The target was an antibiotic biosynthesis monooxygenase from Geodermatophilaceae.

Target sequence: MVYLVTIFPVEDYDSYVAELERSADRFARLDVTAYWVYRATDDGREVMNVFQFPSTEHAKRFLRSPEVDVPRFLDSLTLEIYPTFFLGEQTVSRELTPPPGTGPA

Starting binder sequence: SKSINYDKLEDKISKLSKEQLKEVLKYFLSLRKSHNGSYSKEEIRRIIKEYLKKKLGKDFSDDEVSYLITYVMMRYKFDLDDQ

Backbone model:
Amino acid sequence: MVYLVTIFPVEDYDSYVAELERSADRFARLDVTAYWVYRATDDGREVMNVFQFPSTEHAKRFLRSPEVDVPRFLDSLTLEIYPTFFLGEQTVSRELTPPPGTGPA
Amino acid sequence: SKSINYDKLEDKISKLSKEQLKEVLKYFLSLRKSHNGSYSKEEIRRIIKEYLKKKLGKDFSDDEVSYLITYVMMRYKFDLDDQ
């Protein structure tokens, strides 16, 4: 599995997430197999998106696809910084059991 | 409500070949590297705007240069070493 990570500020978090969720069927047709959206804890307008793909080539096709609405996507961004784009393989995944006495409060 | 003329922007981008768009991206990435990553956003924008004008004969506004940089990053960052 390959993961595309994007990090950028948006003008309005709720509007961004609503539009992203409306795009889920389009993402699935473009070979996105799962996605996660994270809101920065220090700046509620900054988002991190993680998109899972079967391979690097699938992720590259997604980024080049005309079905990815680049003008609409760019319009949702603030241009204070350039977006981060990262594409990588998951090499380690480990679920940890909490030590005794650190479970739910 | 802010209105953006995407038809004009898309037309301007369509006048650039894939190879020219990749060269813009390569130049942008080299600028981040060459000066210890100390160029400001405004400096990078000015340098790219001059490159588009002088080397490619294209006249982009400041906002259009910012969008173009993001566009070429999105489309081509992972294709620069395509063999």

All structures and binding changes were computed by a prediction model; none was measured.

In silico, the Glu10→Tyr, Lys41→Gln and Phe78→Pro variant's affinity fell far below that of the parent sequence (the best design so far, here the starting binder). The model could not place it reliably. The binder's Phe78, in a loop, had lain against target Lys60, Leu63, Phe85, Phe86 and Leu87, and its Lys41 against target Leu79, Glu80 and Tyr82. Losing the aromatic ring was a plausible cause, though three simultaneous replacements left that unproven.

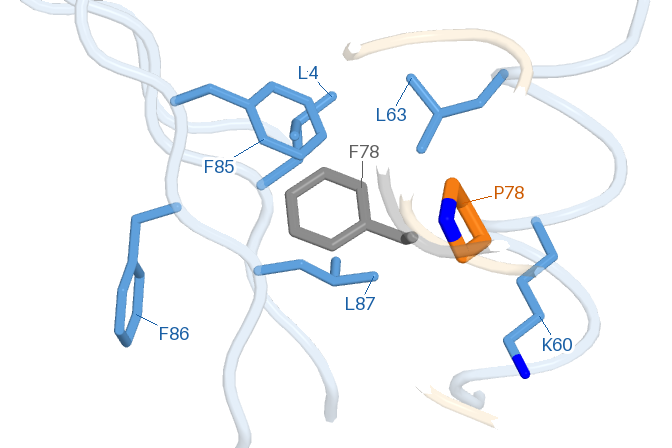
Phe78→Pro beside target Lys60, Leu63, Phe85, Phe86 and Leu87, with the old side chain gray, the new one orange and target residues blue. In every panel, a dashed line is a polar contact in that particular model; the text counts only contacts that most of the models share.

The Thr70→Val variant was predicted to bind better and became the parent sequence. Both side chains, on the binder's fourth helix, touched target Leu74 and Pro83. Valine kept the branched shape but exchanged a hydroxyl for a methyl, which probably suited these nonpolar neighbors.

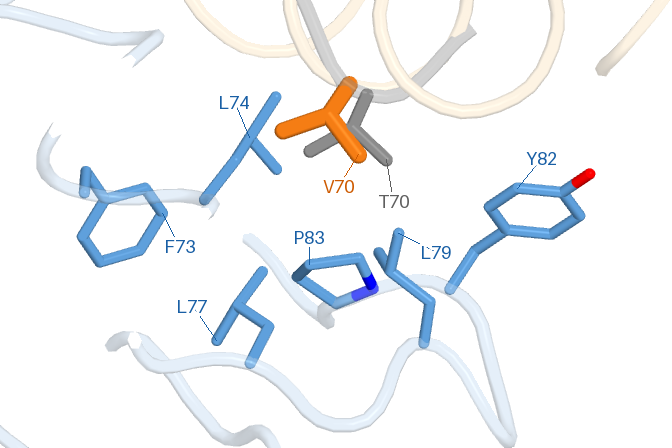
Thr70→Val with target Phe73, Leu74, Leu79 and Pro83.

Predicted affinity after Lys18→Glu, Lys41→Met and Arg45→Asp stood above that of the parent sequence, and all three were kept. On the third helix, Met41 retained lysine's packing partners, added target Ile81 and made a backbone hydrogen bond to target Tyr82, while the bond to target Leu79 disappeared. Asp45 hydrogen-bonded to that tyrosine, which arginine had only grazed. Glu18 made no lasting contact in this model. A closer fit around the tyrosine may have helped, but no replacement was tested alone.

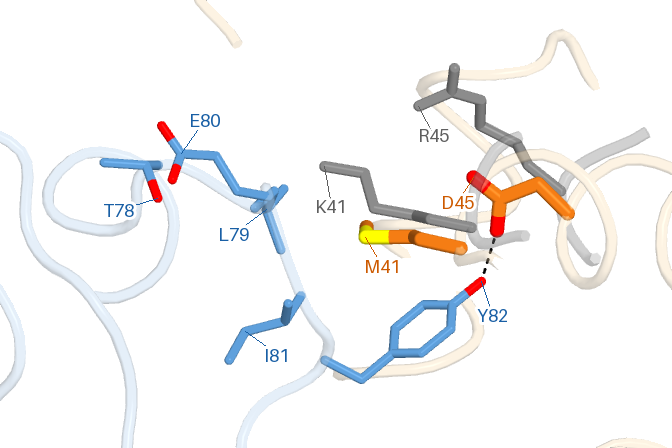
Lys41→Met and Arg45→Asp with target Leu79, Glu80, Ile81 and Tyr82.

Given Glu10→Ser and Phe78→Leu, the variant was expected to fall short of the parent sequence in binding. Binder position 10 only brushed target Pro71 either way. Leu78 still reached target Lys60, Leu63 and Leu87 but lost Phe85 and Phe86, and backbone hydrogen bonds from binder positions 77 and 78 vanished. The smaller side chain seemed unable to span the patch.

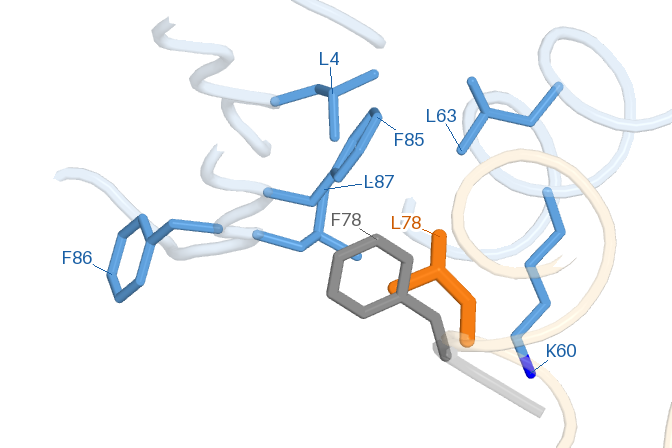
Phe78→Leu with target Lys60, Leu63, Phe85, Phe86 and Leu87.

In silico, combining Glu10→Ser, Asp45→Gln and Ile69→Leu lowered affinity. Ser10 had no lasting contact, while Gln45 and Leu69 preserved the hydrogen bond and packing with target Tyr82. However, the binder's Ile44 left that ring and its Met41 left target Ile81. Despite gains elsewhere, the fit here may have loosened.

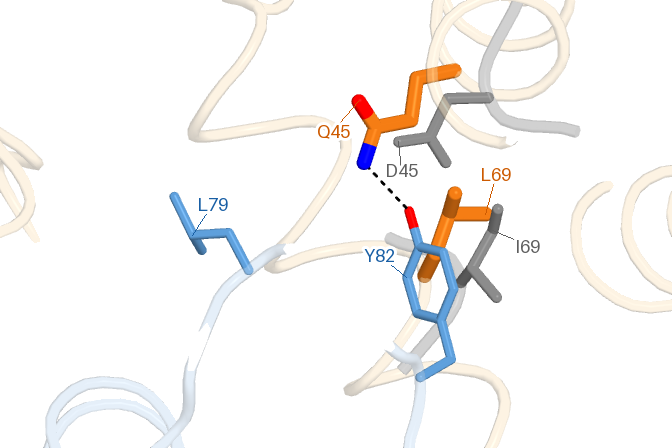
Asp45→Gln and Ile69→Leu with target Leu79 and Tyr82.

The Tyr6→Phe and Ile47→Lys variant was modelled as a better binder and was carried forward. On the first helix, Phe6 gave up tyrosine's hydrogen bond to target Asp75, kept its packing against Pro71 and Asp75, and added Leu74. The binder's Lys2 also gained a salt bridge to target Glu11. Position 47 stayed clear of the target, so the added nonpolar contact offered the more direct explanation, though it was not isolated.

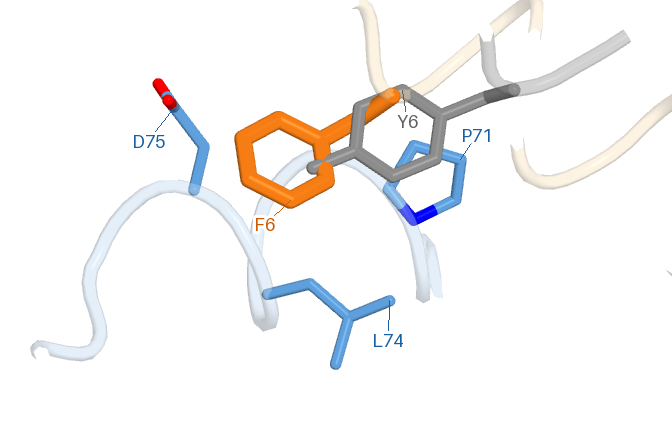
Tyr6→Phe with target Pro71, Leu74 and Asp75.

Computed affinity after Glu18→Leu and Ile44→Leu stood below that of the parent sequence. By then Glu18, on the binder's second helix, formed a salt bridge with target Arg64, which leucine could not replace. Leu44 still touched target Tyr82, but the binder's Lys2 lost its bridge to Glu11. The missing charge pairs probably outweighed some new packing.

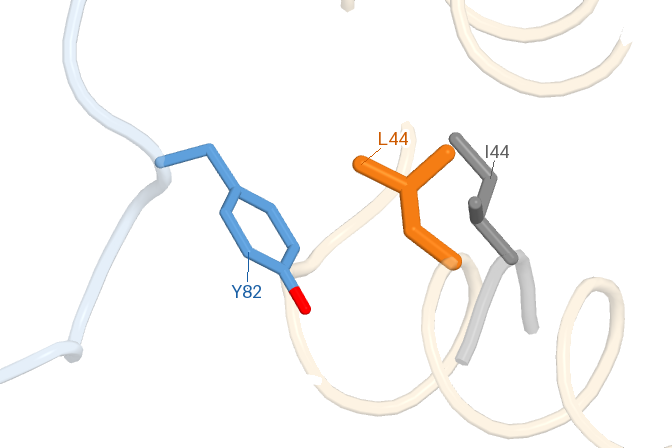
Ile44→Leu beside target Tyr82.

Given Phe6→His, Phe28→Leu and Met74→Leu, the variant was expected to bind far more weakly. His6 hydrogen-bonded to target Asp75 but lost Leu74. Leu28 no longer reached target Tyr82, and Leu74 on the binder traded target Val68 for Leu63. Removing two phenyl rings from the interface may have accounted for the drop.

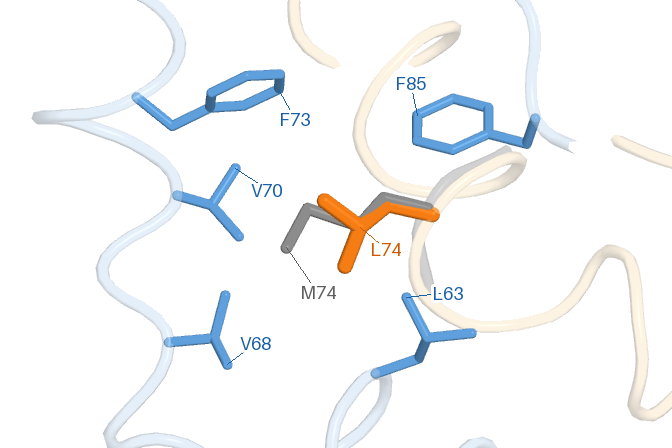
Met74→Leu with target Leu63, Val68, Val70, Phe73 and Phe85.

In silico, the Asp45→Glu, Asp63→Ile and Asp82→Pro variant's affinity declined. Glu45 kept the hydrogen bond to target Tyr82 and added packing, Ile63 only skimmed target Leu79, and Pro82 lost a marginal contact with target Lys60. The binder's Lys2, Glu10 and Met41 each shed a contact, but no clear cause emerged.

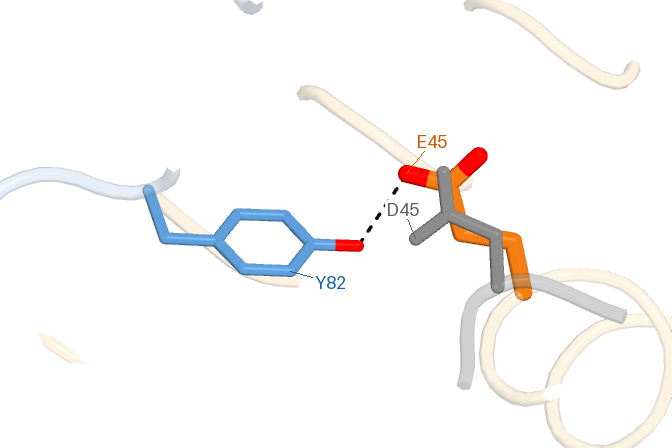
Asp45→Glu beside target Tyr82.

The Asp7→Glu and Asp82→Thr variant was predicted to bind about as well as the parent sequence and was not adopted. The two aspartates had only grazed target Pro71 and Lys60, respectively, and their replacements made no lasting contact. These peripheral positions apparently contributed little.

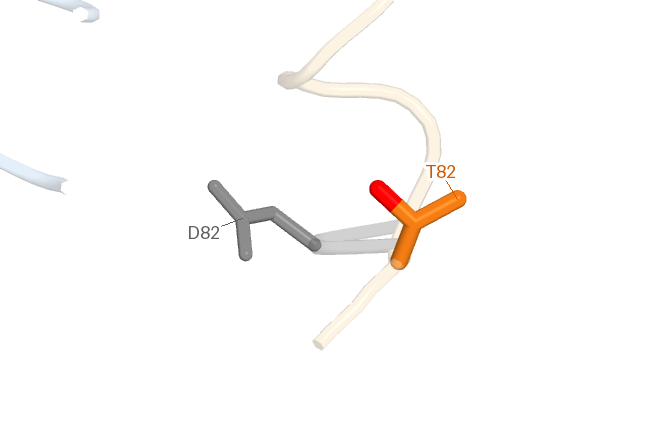
Asp82→Thr, with the earlier binder laid onto the new pose and no target residue close enough to draw.

Predicted affinity after Lys2→Arg, Met74→Phe and Asp79→Glu stood level with that of the parent sequence, which was retained. Phe74 kept methionine's contacts with target Val68, Val70, Phe73 and Phe85 and added Leu63. Glu79 preserved a salt bridge to target Arg64, whereas Arg2 lost lysine's bridge to target Glu11 and its hydrogen bonds to the backbone of Asp75 and Leu77. Gains and losses may have cancelled.

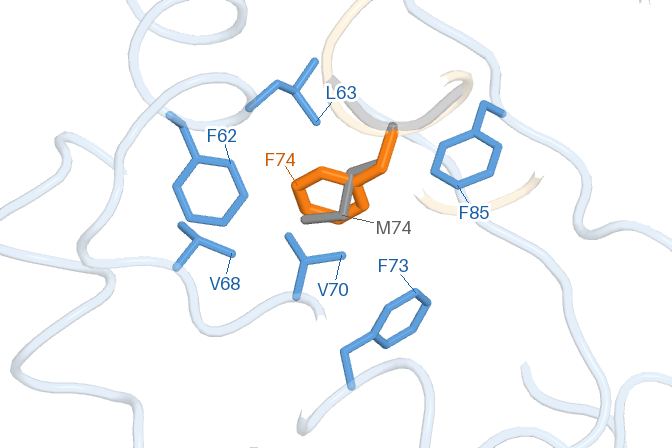
Met74→Phe with target Leu63, Val68, Val70, Phe73 and Phe85.

Given Ile44→Thr, the variant was expected to equal the parent sequence in binding, and isoleucine stayed. Both residues rested against target Tyr82, suggesting that a smaller, more polar branched side chain sufficed there.

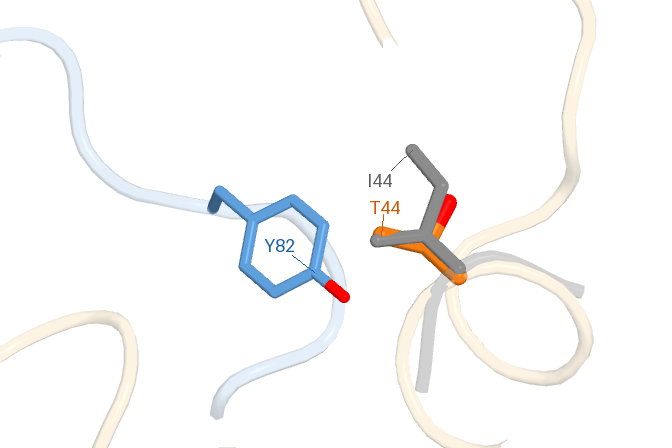
Ile44→Thr beside target Tyr82.

In silico, Met74→Phe, Tyr76→His and Lys77→Val together reduced affinity sharply, leaving no dependable binding pose. The binder's Tyr76 had packed against target Arg64, and its Lys77 had hydrogen-bonded to the backbone of target Phe85. Since Phe74 had been tolerated earlier, suspicion fell on the other two replacements or on the combination.

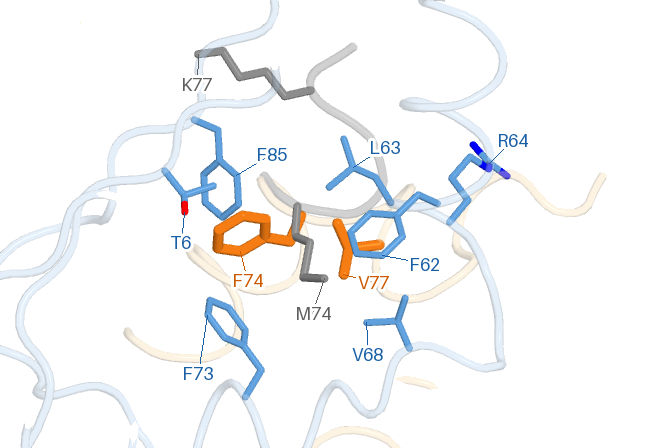
Met74→Phe and Lys77→Val laid onto the earlier design's pose, with target Leu63, Arg64, Val68, Phe73 and Phe85.

The Arg75→Tyr variant was predicted to bind worse. Tyrosine, on the fourth helix, still lay against target Arg64 but lost arginine's hydrogen bonds to the backbone of Leu63 and Ser65. Arginine's flexible reach and multiple donors probably suited the carbonyls where this target helix gave way to a loop.

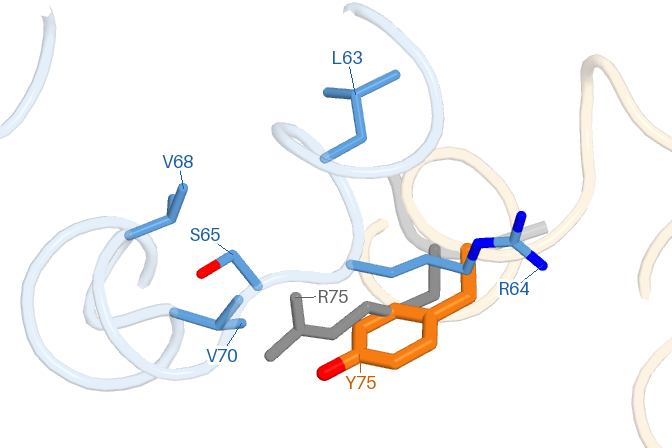
Arg75→Tyr with target Leu63, Arg64, Ser65 and Val68.

Modelled affinity after Ile69→Pro stood far below that of the parent sequence, and the complex could not be predicted with confidence. Isoleucine had packed against target Tyr82 from within the binder's fourth helix. Proline lacks a backbone amide hydrogen and probably distorted this helix, which supplied much of the interface.

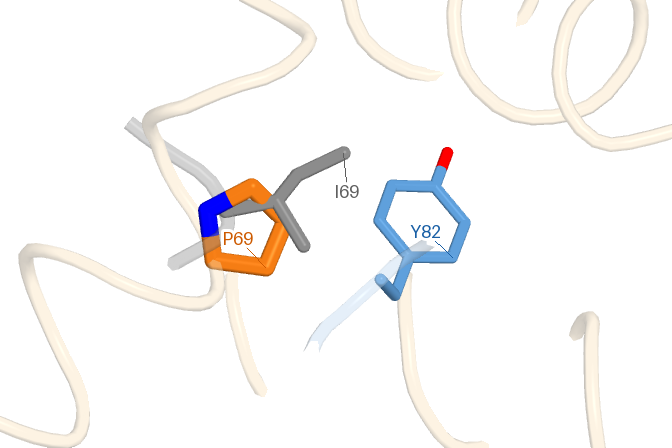
Ile69→Pro laid onto the earlier design's pose, beside target Tyr82.

Given Glu10→Thr, Ser66→Gly and Met74→Phe, the variant was expected to surpass the parent sequence in binding, and it took that role. Thr10 kept the contact with target Pro71, although the binder's Phe6 lost it, and position 66 remained barely in reach of target Leu79. Phe74 again added target Leu63, while the binder's Arg75 gained a hydrogen bond to the backbone of target Val68 and packing against target Val70. Fuller packing may have helped, but the mixed results with Phe74 suggested that its value depended on the accompanying replacements.

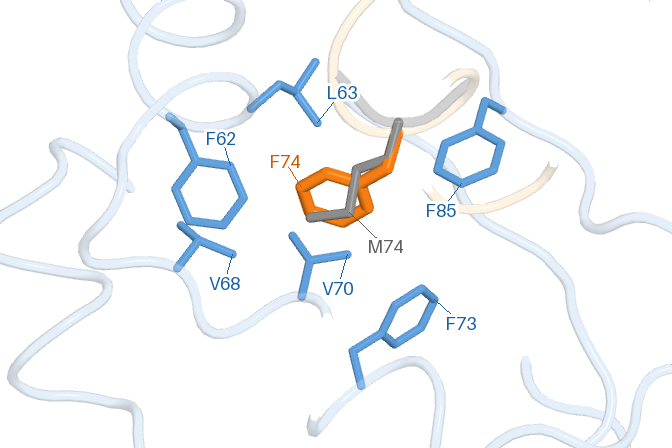
Met74→Phe with target Phe62, Leu63, Val68, Val70, Phe73 and Phe85.

In silico, the Met73→Trp variant's affinity dropped steeply. Tryptophan added target Tyr82 and Pro83 to methionine's contact with Phe85, but the binder's neighboring Phe74 lost target Phe73. The bulky ring may have wedged the fourth helix out of its best position despite touching more residues.

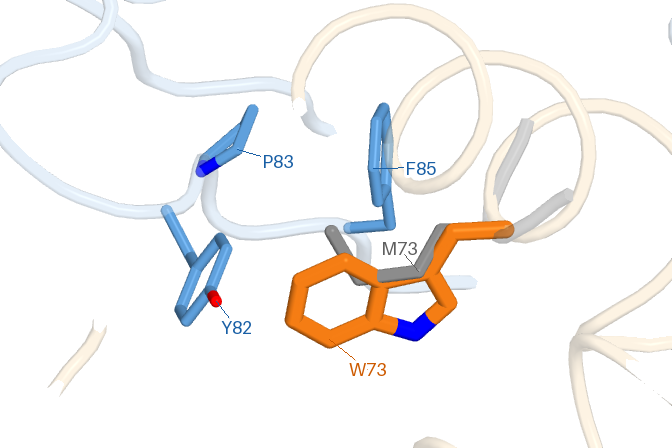
Met73→Trp with target Tyr82, Pro83 and Phe85.

The best design overall was therefore the Glu10→Thr, Ser66→Gly and Met74→Phe variant, which also inherited Tyr6→Phe, Lys18→Glu, Lys41→Met, Arg45→Asp, Ile47→Lys and Thr70→Val. It was predicted to bind far better than the starting binder, with a confidently modelled interface.

Final binder sequence: SKSINFDKLTDKISKLSEEQLKEVLKYFLSLRKSHNGSYSMEEIDRKIKEYLKKKLGKDFSDDEVGYLIVYVMFRYKFDLDDQ

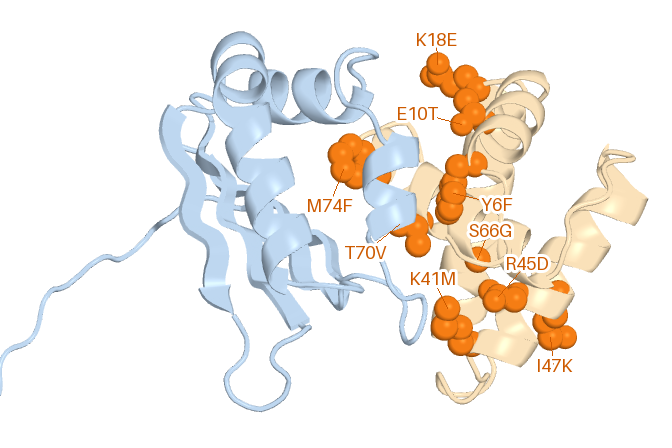
The final complex, with the target pale blue, the binder pale orange and side chains that differ from the start as orange spheres.

The predictions favored a nonpolar core built on the binder's fourth helix and the loop after it. Val70 met target Leu74 and Pro83, a flexible Met73 met target Phe85, and phenylalanines at 74 and 78 covered the patch around target Leu63 and Phe85. The binder's Phe6 also reached target Leu74. Target Tyr82 was enclosed by the binder's Phe28, Met41, Ile44 and Ile69, with a hydrogen bond from Asp45; position 44 tolerated threonine.

Around that core, the favored designs had the binder's Arg75 and Lys77 bonding to target backbone, Tyr76 against target Arg64, Glu18 and Asp79 paired with that arginine, and Lys2 paired with target Glu11. The clearest things to avoid, each tested alone, were proline at binder position 69, tryptophan at 73 and tyrosine at 75. Shrinking Phe28 or Phe78 and removing the charge of Glu18 also looked unfavorable, though only in combination with other replacements.